# Designing an antibody Fv against an archaeal transcription elongation factor

A loop glycine marks this site: it has no side chain, so a binder can rest directly against its backbone. The target is a transcription elongation factor from Candidatus Bathyarchaeota archaeon.

Target sequence: MNKTCSMARRRRREAKVIRKTIPKIFNCPKCGIQAVSVIEDKASEKVRVVCGNCGLSTELEHVRNIENVDYFNRFADKYHRGEIS

Starting Fv: VH: DVQLQESGPSLVKPSQTLSLTCSVTGDSVTSDQWSWIRKFPGNRLEYMGYVDYSGSTYYNPSLKSRISITRDTSKNQYYLDLNSVTTEDTATYYCANRGFDYWGQGTLVTVSA VL: DIVLTQSPATLSVTPGNSVSLSCRASQSIIIFLHWYQQKSHESPRLLIKATSIRASGIPSRFSGSGSGTDFTLSINSVETEDFGMYFCQQILELPYTFGGGTKLEIK

Co-folded model of the target and the binder:
């Protein structure tokens, strides 16, 4: 299970103080470049997942109490199922 | 190698519809998102909108529903229609892919009486 | 719409010297900024994607940096073919928007 660098953890450190607010950037399932961000659109209450390198993107419904990695996984799944390209 | 080429009239009269074609070679029009961008005199660039792989569109609200972007998969082309043009629509029009790696050469459209 | 402000408007440089071009966004665009070169009578040429990723075929003297609202295009040892217009573009939020450009000219 991969830990996110930006957020939550744990024990040693309990010191899990989030001292910086830089969003986690993920590897794009299409182009492979680390350029994918999860972006909340406050106006529409939707979540966009977008690759800044190749432009692959999707819009997802906001879900309470899930993390950016969960939105990224849904984005990657959509790509692998051929629902976005 | 992917190539895009704009075509259409270079002169359009006010109140008419400006219609342009982008011909795509080296890739299928159904495999990417395809955009129209224009550059006004004075170096101002404006993103106009796109049509994507599923046929869904986005249009810049600044164009106030005057814009339509369509495609023809059998010809491997996509199109821009801009209704009710004025002299302020005079610009060089470009087509481009989603990543903006590939642009057409641009076509100057002058709107003049 | 997100406004991109490029500075300076014109930059005069002797070939061989290095320059930096600025693009400032009216709100955070994270890393979602492209840089273009456009010479007279040509289409825009993508130089840098997503702040810092050189596009295919772009010489290593071009590099990009920044995040959030402040972005820089750097050209180390400017060559004569580098003169022309430079634009930034944000691709975070539709409609995508462009800066007003910086003209790089020979001193």
């Amino acid at each position: 299970m991969n830990k996110t660098c930006s957020m939550a953890r744990r024990r040693r450190r309990e010191a899990k103080v989030i001292r910086k607010t830089i969003p986690k950037i993920f590897n794009c399932p299409k182009c492979g470049i680390q350029a994918v961000s999860v972006i909340e659109d406050k106006a529409s209450e939707k979540v966009r997942v977008v690759c800044g390198n190749c432009g692959l993107s999707t819009e997802l419904e906001h879900v309470r109490n899930i993390e950016n990695v969960d939105y990224f996984n849904r984005f990657a799944d959509k790509y692998h199922r051929g629902e976005i390209s | 190698d992917v190539q895009l080429q704009e075509s259409g009239p270079s002169l359009v009269k006010p109140s008419q519809t400006l219609s342009l074609t982008c011909s795509v070679t080296g890739d299928s029009v159904t495999s990417d998102q395809w955009s129209w961008i224009r550059k006004f005199p004075g170096n101002r660039l404006e993103y106009m909108g796109y049509v994507d792989y599923s046929g869904s569109t986005y249009y810049n609200p600044s164009l106030k529903s005057r814009i339509s972007i369509t495609r023809d998969t059998s010809k491997n082309q996509y199109y821009l229609d801009l209704n009710s043009v004025t002299t302020e629509d005079t610009a060089t029009y470009y087509c481009a892919n989603r990543g903006f790696d590939y642009w057409g050469q641009g076509t100057l459209v002058t709107v003049s009486a | 719409d997100i406004v991109l402000t490029q500075s300076p408007a014109t930059l005069s440089v002797t070939p061989g010297n290095s320059v930096s071009l600025s693009c400032r966004a009216s709100q955070s665009i994270i890393i979602f900024l492209h840089w273009y070169q456009q010479k007279s009578h040509e289409s825009p040429r993508l130089l840098i994607k997503a702040t810092s990723i050189r596009a295919s075929g772009i010489p290593s003297r071009f590099s990009g940096s920044g995040s959030g609202t402040d972005f820089t295009l750097s050209i180390n040892s400017v060559e004569t073919e580098d003169f022309g217009m430079y634009f930034c573009q944000q691709i975070l939020e539709l409609p995508y928007t462009f800066g007003g450009g910086t003209k790089l000219e020979i001193k």

All structures and binding effects here are model predictions, not experimental findings. Binder residues carry H: (heavy chain) or L: (light chain), and target residues have no prefix. Numbering is sequential along each chain and follows no antibody scheme. Each variant is made from, and compared with, the best design so far, called the template.

Initially, L:F32, L:A50 and L:I91 surround that glycine, G52, while L:K49 hydrogen-bonds to N53. H:R98 bonds to the backbones of G55 and S85, and H:Y53 lies against I84 and S85.

Variant 1. L:I31->F, L:I91->Q and L:L92->E: a much worse predicted binder. In the template, these positions touch I25, G52 and I39 respectively, and the L:L92 backbone bonds to R48. The variant cannot be placed reliably, perhaps because two nonpolar contact residues become polar.

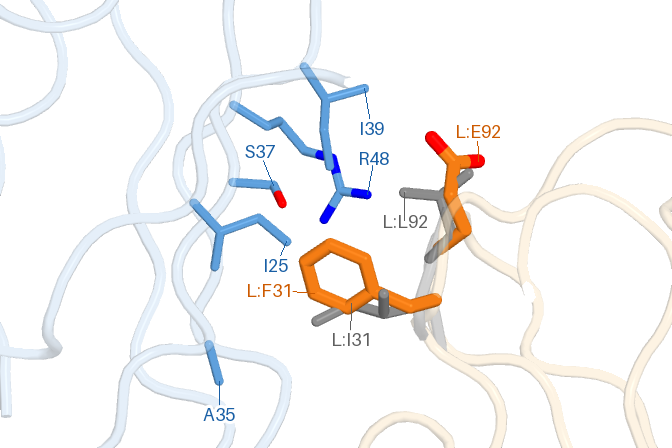
L:I31->F and L:L92->E overlaid on the template's pose near I25, I39 and R48, with old side chains gray, new ones orange and target residues blue. Only one of the repeated predictions is pictured each time, with dashes for its possible hydrogen bonds; only those that persist from model to model count as bonds in the text.

Variant 2. Predicted binding after H:G99->I, L:I30->N and L:A50->W is far weaker. Beforehand, H:G99 grazes C54, L:I30 brushes S37 and I39, and L:A50 sits against G52. No dependable complex emerges. Tryptophan may be too large for the alanine's place, though its effect is not isolated.

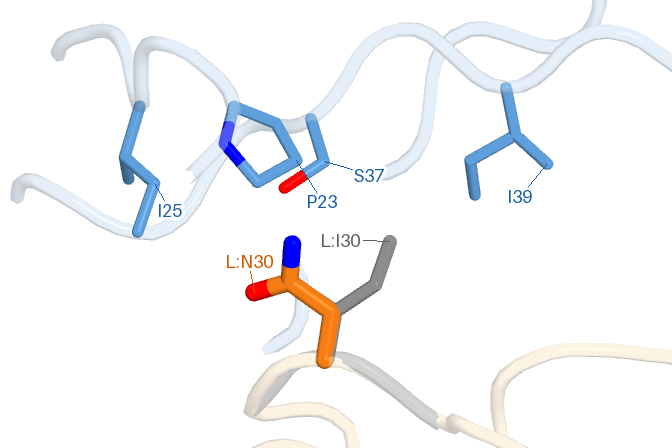
L:I30->N overlaid on the template's pose near S37 and I39.

Variant 3. With H:S31->W, H:Y53->R and L:K49->R, the binder's modelled hold is much weaker. The original heavy-chain residues lie by S85, at the target's C-terminus, and the framework lysine bonds to N53. The new contacts are uncertain, so either region could be responsible.

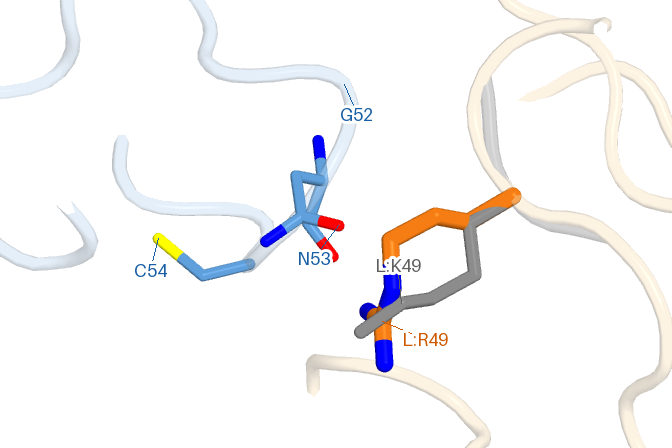
L:K49->R overlaid on the template's pose beside G52, N53 and C54.

Variant 4. When L:F32->H and L:L92->W are introduced, the computed complex is far weaker, with no clear binding position. L:F32 normally covers S37, I39, V50 and G52, and L:L92 shares I39. Polar histidine may suit this largely nonpolar patch poorly, and tryptophan may crowd it.

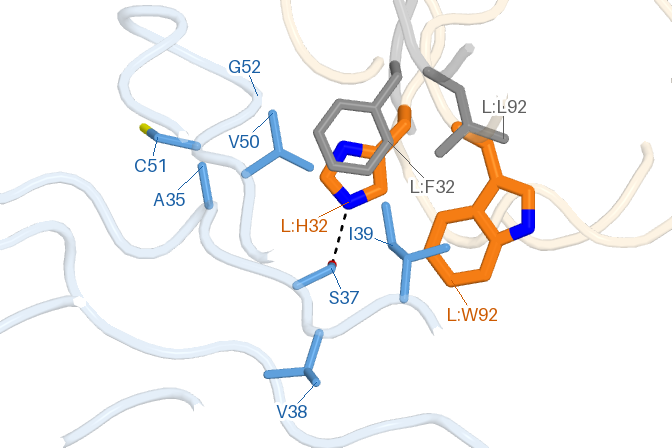
L:F32->H and L:L92->W near S37, I39, V50 and G52.

Variant 5. Introducing H:Q33->H and H:S54->R increases predicted affinity. Neither original residue has a lasting target contact. Afterward H:H33 just reaches S85, while H:R54 still has no steady partner, so the contacts hardly explain the gain. Both changes enter the template.

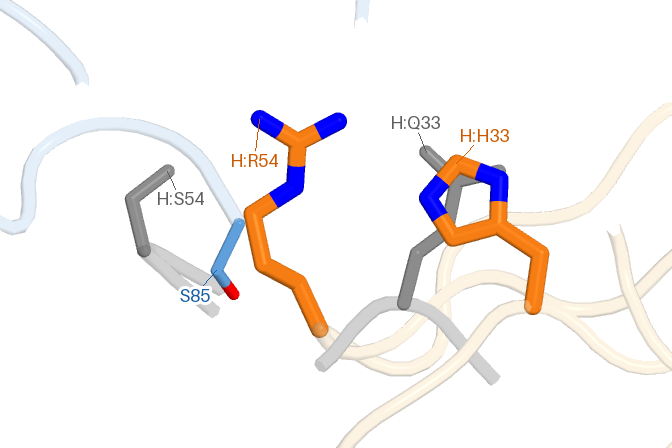
H:Q33->H and H:S54->R with target S85.

Variant 6. H:F100->Y, L:I30->Y and L:L94->Y: a much poorer binder in the prediction. Of the three, only L:I30 steadily contacts the target in the template, at I39. The variant's placement is unresolved. The larger, hydroxyl-bearing side chains might disturb that contact or the antibody's own loops.

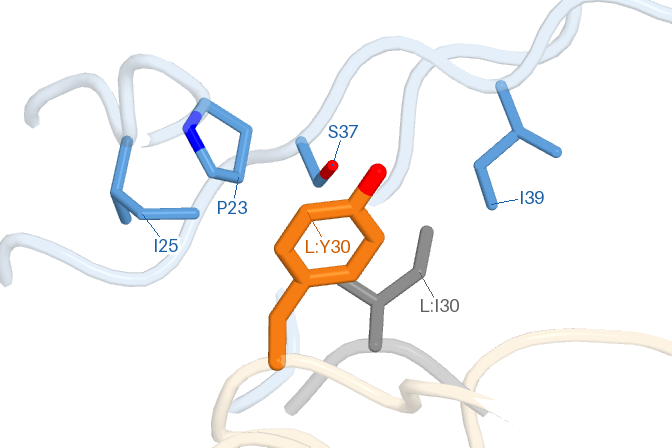
L:I30->Y near P23, I25, S37 and I39.

Variant 7. Binding after L:I30->F and L:I31->F is expected to be far weaker. These CDR-L1 isoleucines rest on I39 and I25, and their replacements have no trustworthy position. Both positions stay hydrophobic, which suggests a problem of size or shape at one or both.

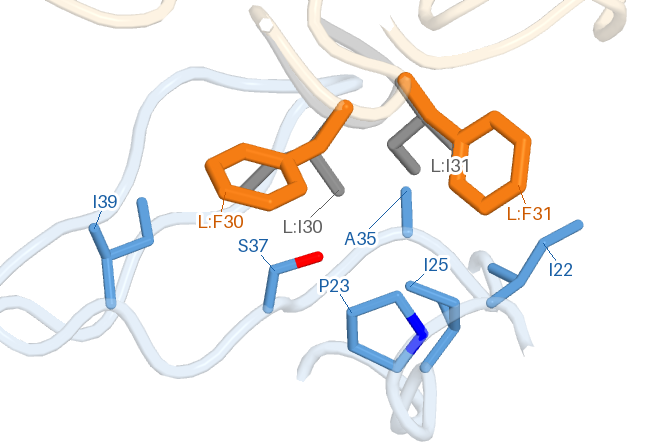
L:I30->F and L:I31->F overlaid on the template's pose near I25, A35, S37 and I39.

Variant 8. With H:Y53->F, L:I31->F and L:R54->L, the binder's predicted hold is stronger. L:F31 keeps I25 and extends over A35 and S37. H:F53 stays against I84 and S85 but lacks tyrosine's hydrogen bond to the E83 backbone. Neither L:R54 nor L:L54 steadily touches the target, and L:L92 loses its I39 contact. The broader reach of L:F31 plausibly supplies the gain, although the changes are not separated. All three join the template.

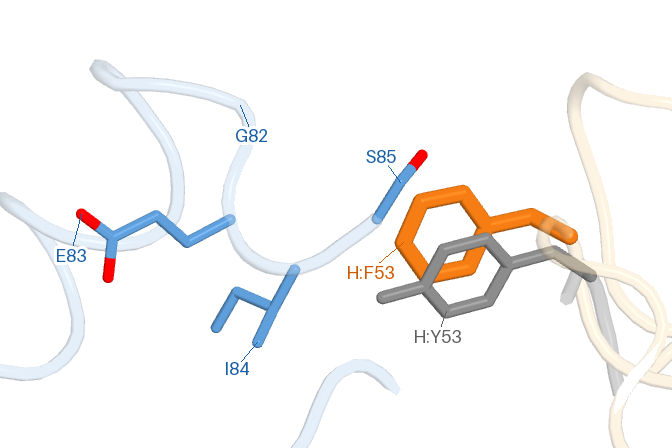
H:Y53->F beside E83, I84 and S85.

Variant 9. When H:F53->V, H:R54->S and H:G99->A are introduced, the modelled complex is tighter. H:A99 in CDR-H3 settles against C54, which glycine only grazed, while H:V53 leaves I84 and merely brushes S85. Three template hydrogen bonds to the target backbone disappear: H:R54 to E83, H:H33 to S85 and H:R98 to C54. Packing by the new methyl group may outweigh these losses. This becomes the template.

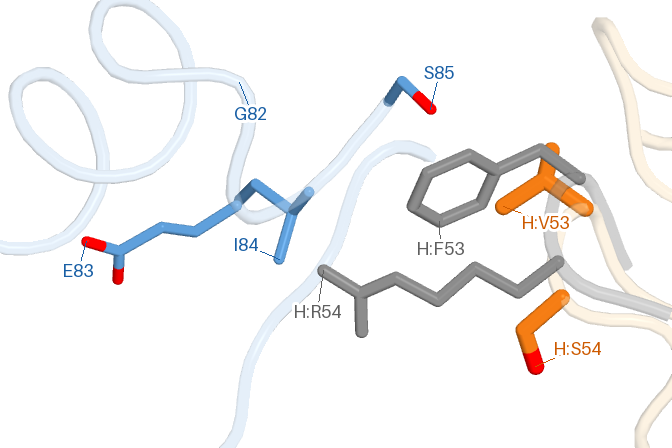
H:F53->V and H:R54->S near E83, I84 and S85.

Variant 10. Introducing H:V53->F, L:H34->F and L:I91->S sharply decreases predicted affinity and leaves the pose uncertain. H:F53 was tolerated earlier, so suspicion falls on the light chain, where L:H34 skims G52 and L:I91 presses against it. Enlarging one and shrinking the other may spoil that fit.

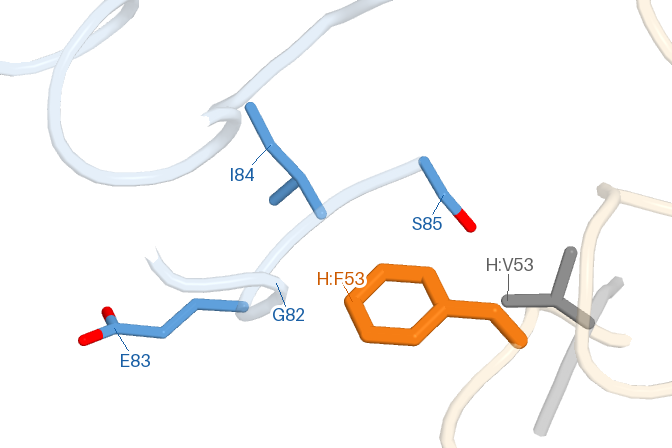
H:V53->F near E83, I84 and S85.

Variant 11. H:R98->G, L:K49->R and L:I53->L: a far worse computed binder, with no settled orientation. Glycine removes the side chain lying along G55, at a position that bonds to the S85 backbone. The other changes alter the hydrogen-bond partner of N53 and a glancing contact with I33, A35 and N53. Any could contribute.

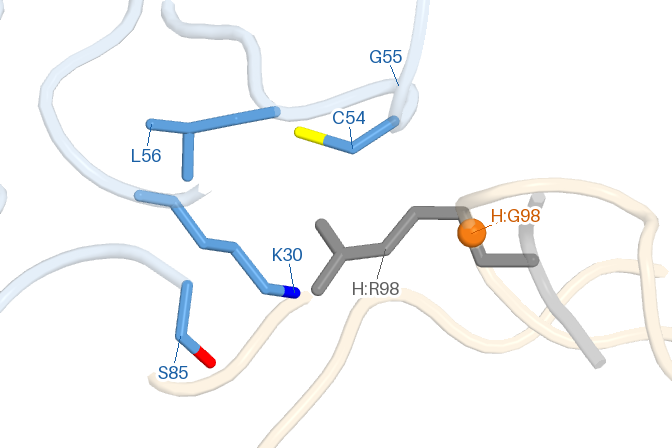
H:R98->G near K30, G55 and S85.

Variant 12. Modelled binding after H:R98->K, H:A99->Y and L:F31->N is much weaker, and the new contacts cannot be assigned. Lysine keeps the charge near G55 and S85 but lacks arginine's flat, hydrogen-bonding end. Tyrosine may crowd C54, and asparagine probably covers I25, A35 and S37 poorly.

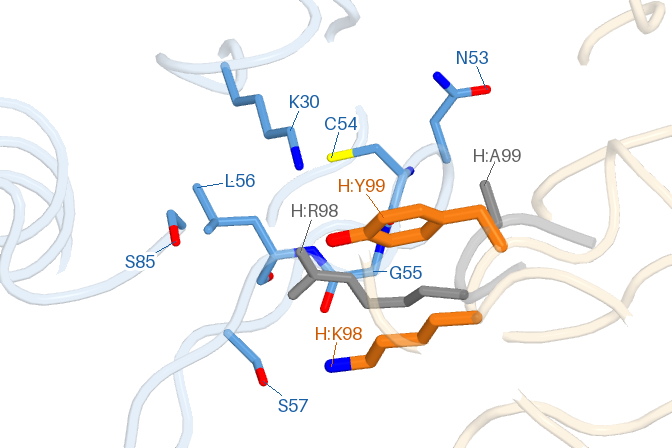
H:R98->K and H:A99->Y overlaid on the template's pose near K30, C54, G55 and S85.

Variant 13. With H:V53->D and L:K49->R, the binder's expected hold is far weaker. Yet H:D53 turns a faint contact with S85 into a hydrogen bond, and H:R98's neighbour across the site, L:R49, keeps lysine's packing and hydrogen bonds with N53. The contacts do not explain the loss.

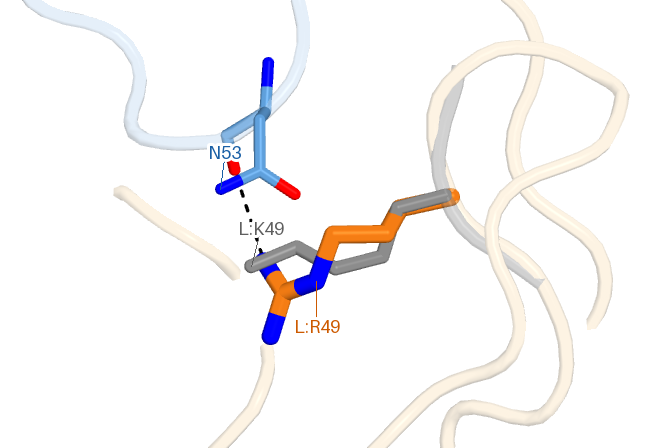
L:K49->R beside N53.

Variant 14. When L:F31->S, L:K49->Y and L:L92->D are introduced, the predicted complex is much weaker and poorly defined. Serine probably cannot span I25, A35 and S37, and tyrosine is unlikely to reproduce lysine's bonds to N53. Aspartate might seem suited to R48, but the template contacts that residue through the L:L92 backbone.

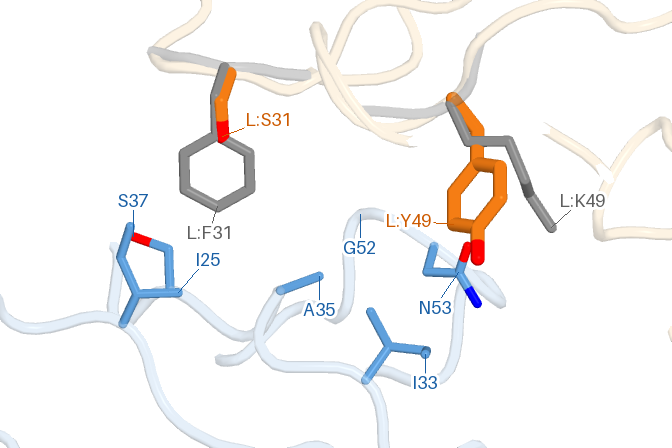
L:F31->S and L:K49->Y overlaid on the template's pose near I25, A35, S37 and N53.

Variant 15. Introducing H:H33->Q, H:R98->M and L:F31->W greatly lowers computed affinity, leaving no reliable pose. H:H33 only skims S85 in the template. Methionine removes a positive charge near the like-charged K30, but also arginine's hydrogen-bond donors, and tryptophan may overfill the I25 patch. Any relief of repulsion appears insufficient.

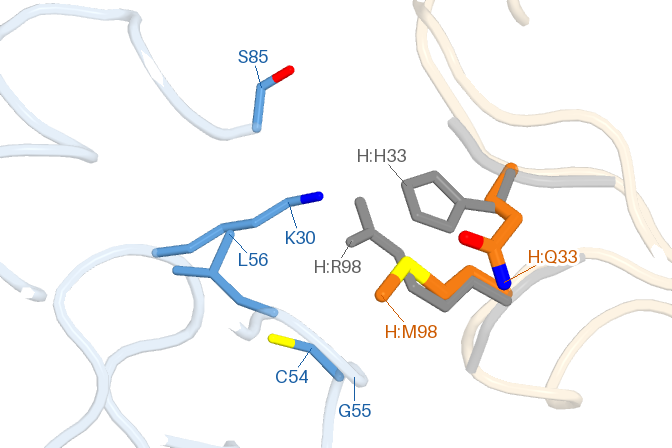
H:R98->M and H:H33->Q overlaid on the template's pose near K30, G55 and S85.

Variant 16. L:H34->L, L:I53->Q and L:L92->Q: a much worse binder as modelled, with uncertain placement. In the template, L:H34 lightly touches G52, L:I53 brushes I33, A35 and N53, and L:L92 bonds to R48 through its backbone. These modest contacts explain little, though the side chains may help shape the binding surface.

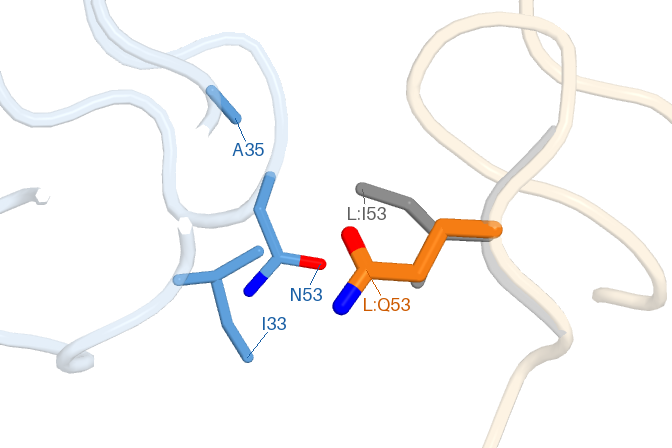
L:I53->Q near I33, A35 and N53.

Variant 17. Binding after L:F32->K, L:K49->I and L:L92->Q is predicted to be far weaker, and no convincing arrangement appears. A charge replaces the ring over I39 and V50, isoleucine's side chain cannot hydrogen-bond to N53, and the position beside R48 turns polar. Each is a plausible cost.

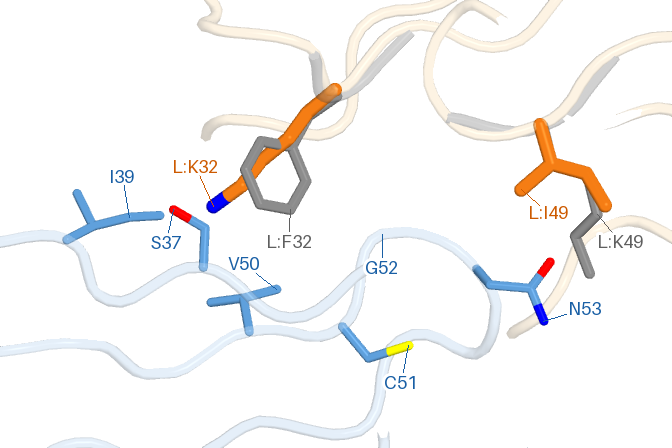
L:F32->K and L:K49->I overlaid on the template's pose near I39, V50, G52 and N53.

The best design overall is variant 9, predicted to bind far better than the start. It carries H:Q33->H, H:Y53->V, H:G99->A, L:I31->F and L:R54->L.

Final Fv: VH: DVQLQESGPSLVKPSQTLSLTCSVTGDSVTSDHWSWIRKFPGNRLEYMGYVDVSGSTYYNPSLKSRISITRDTSKNQYYLDLNSVTTEDTATYYCANRAFDYWGQGTLVTVSA VL: DIVLTQSPATLSVTPGNSVSLSCRASQSIIFFLHWYQQKSHESPRLLIKATSILASGIPSRFSGSGSGTDFTLSINSVETEDFGMYFCQQILELPYTFGGGTKLEIK

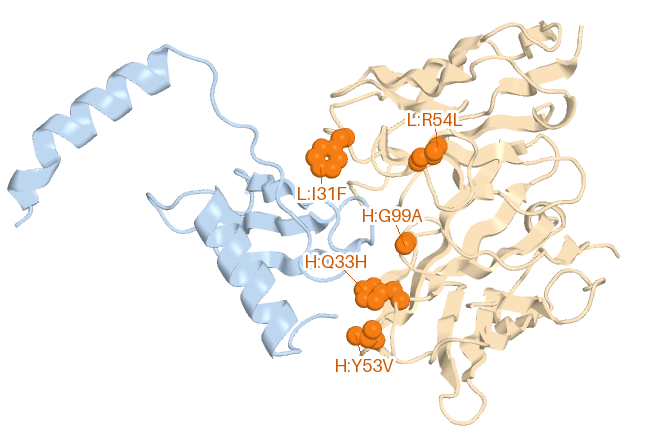
The final complex, with the target pale blue, the binder pale orange and side chains that differ from the start as orange spheres.

For this target, the predictions favor a close-fitting, mostly nonpolar light-chain surface. Phenyl rings at L:F31 and L:F32 cover I25, A35, S37, I39 and V50, with aliphatic L:I30 alongside, while small L:A50 and hydrophobic L:I91 meet G52. From the heavy chain, H:A99 sets a methyl group against C54. The favored polar links are L:K49 to N53, H:R98 to the S85 backbone and the L:L92 backbone to R48. An aromatic contact with I84 and S85 appears dispensable.

The predictions disfavor variants that replace L:K49 or H:R98, even with the charge preserved, that put polar residues in place of L:F31, L:F32, L:I91 or L:L92, or that put large rings in place of L:I30, L:A50 or H:A99. Because every variant combines changes, each of these single-position preferences remains an inference.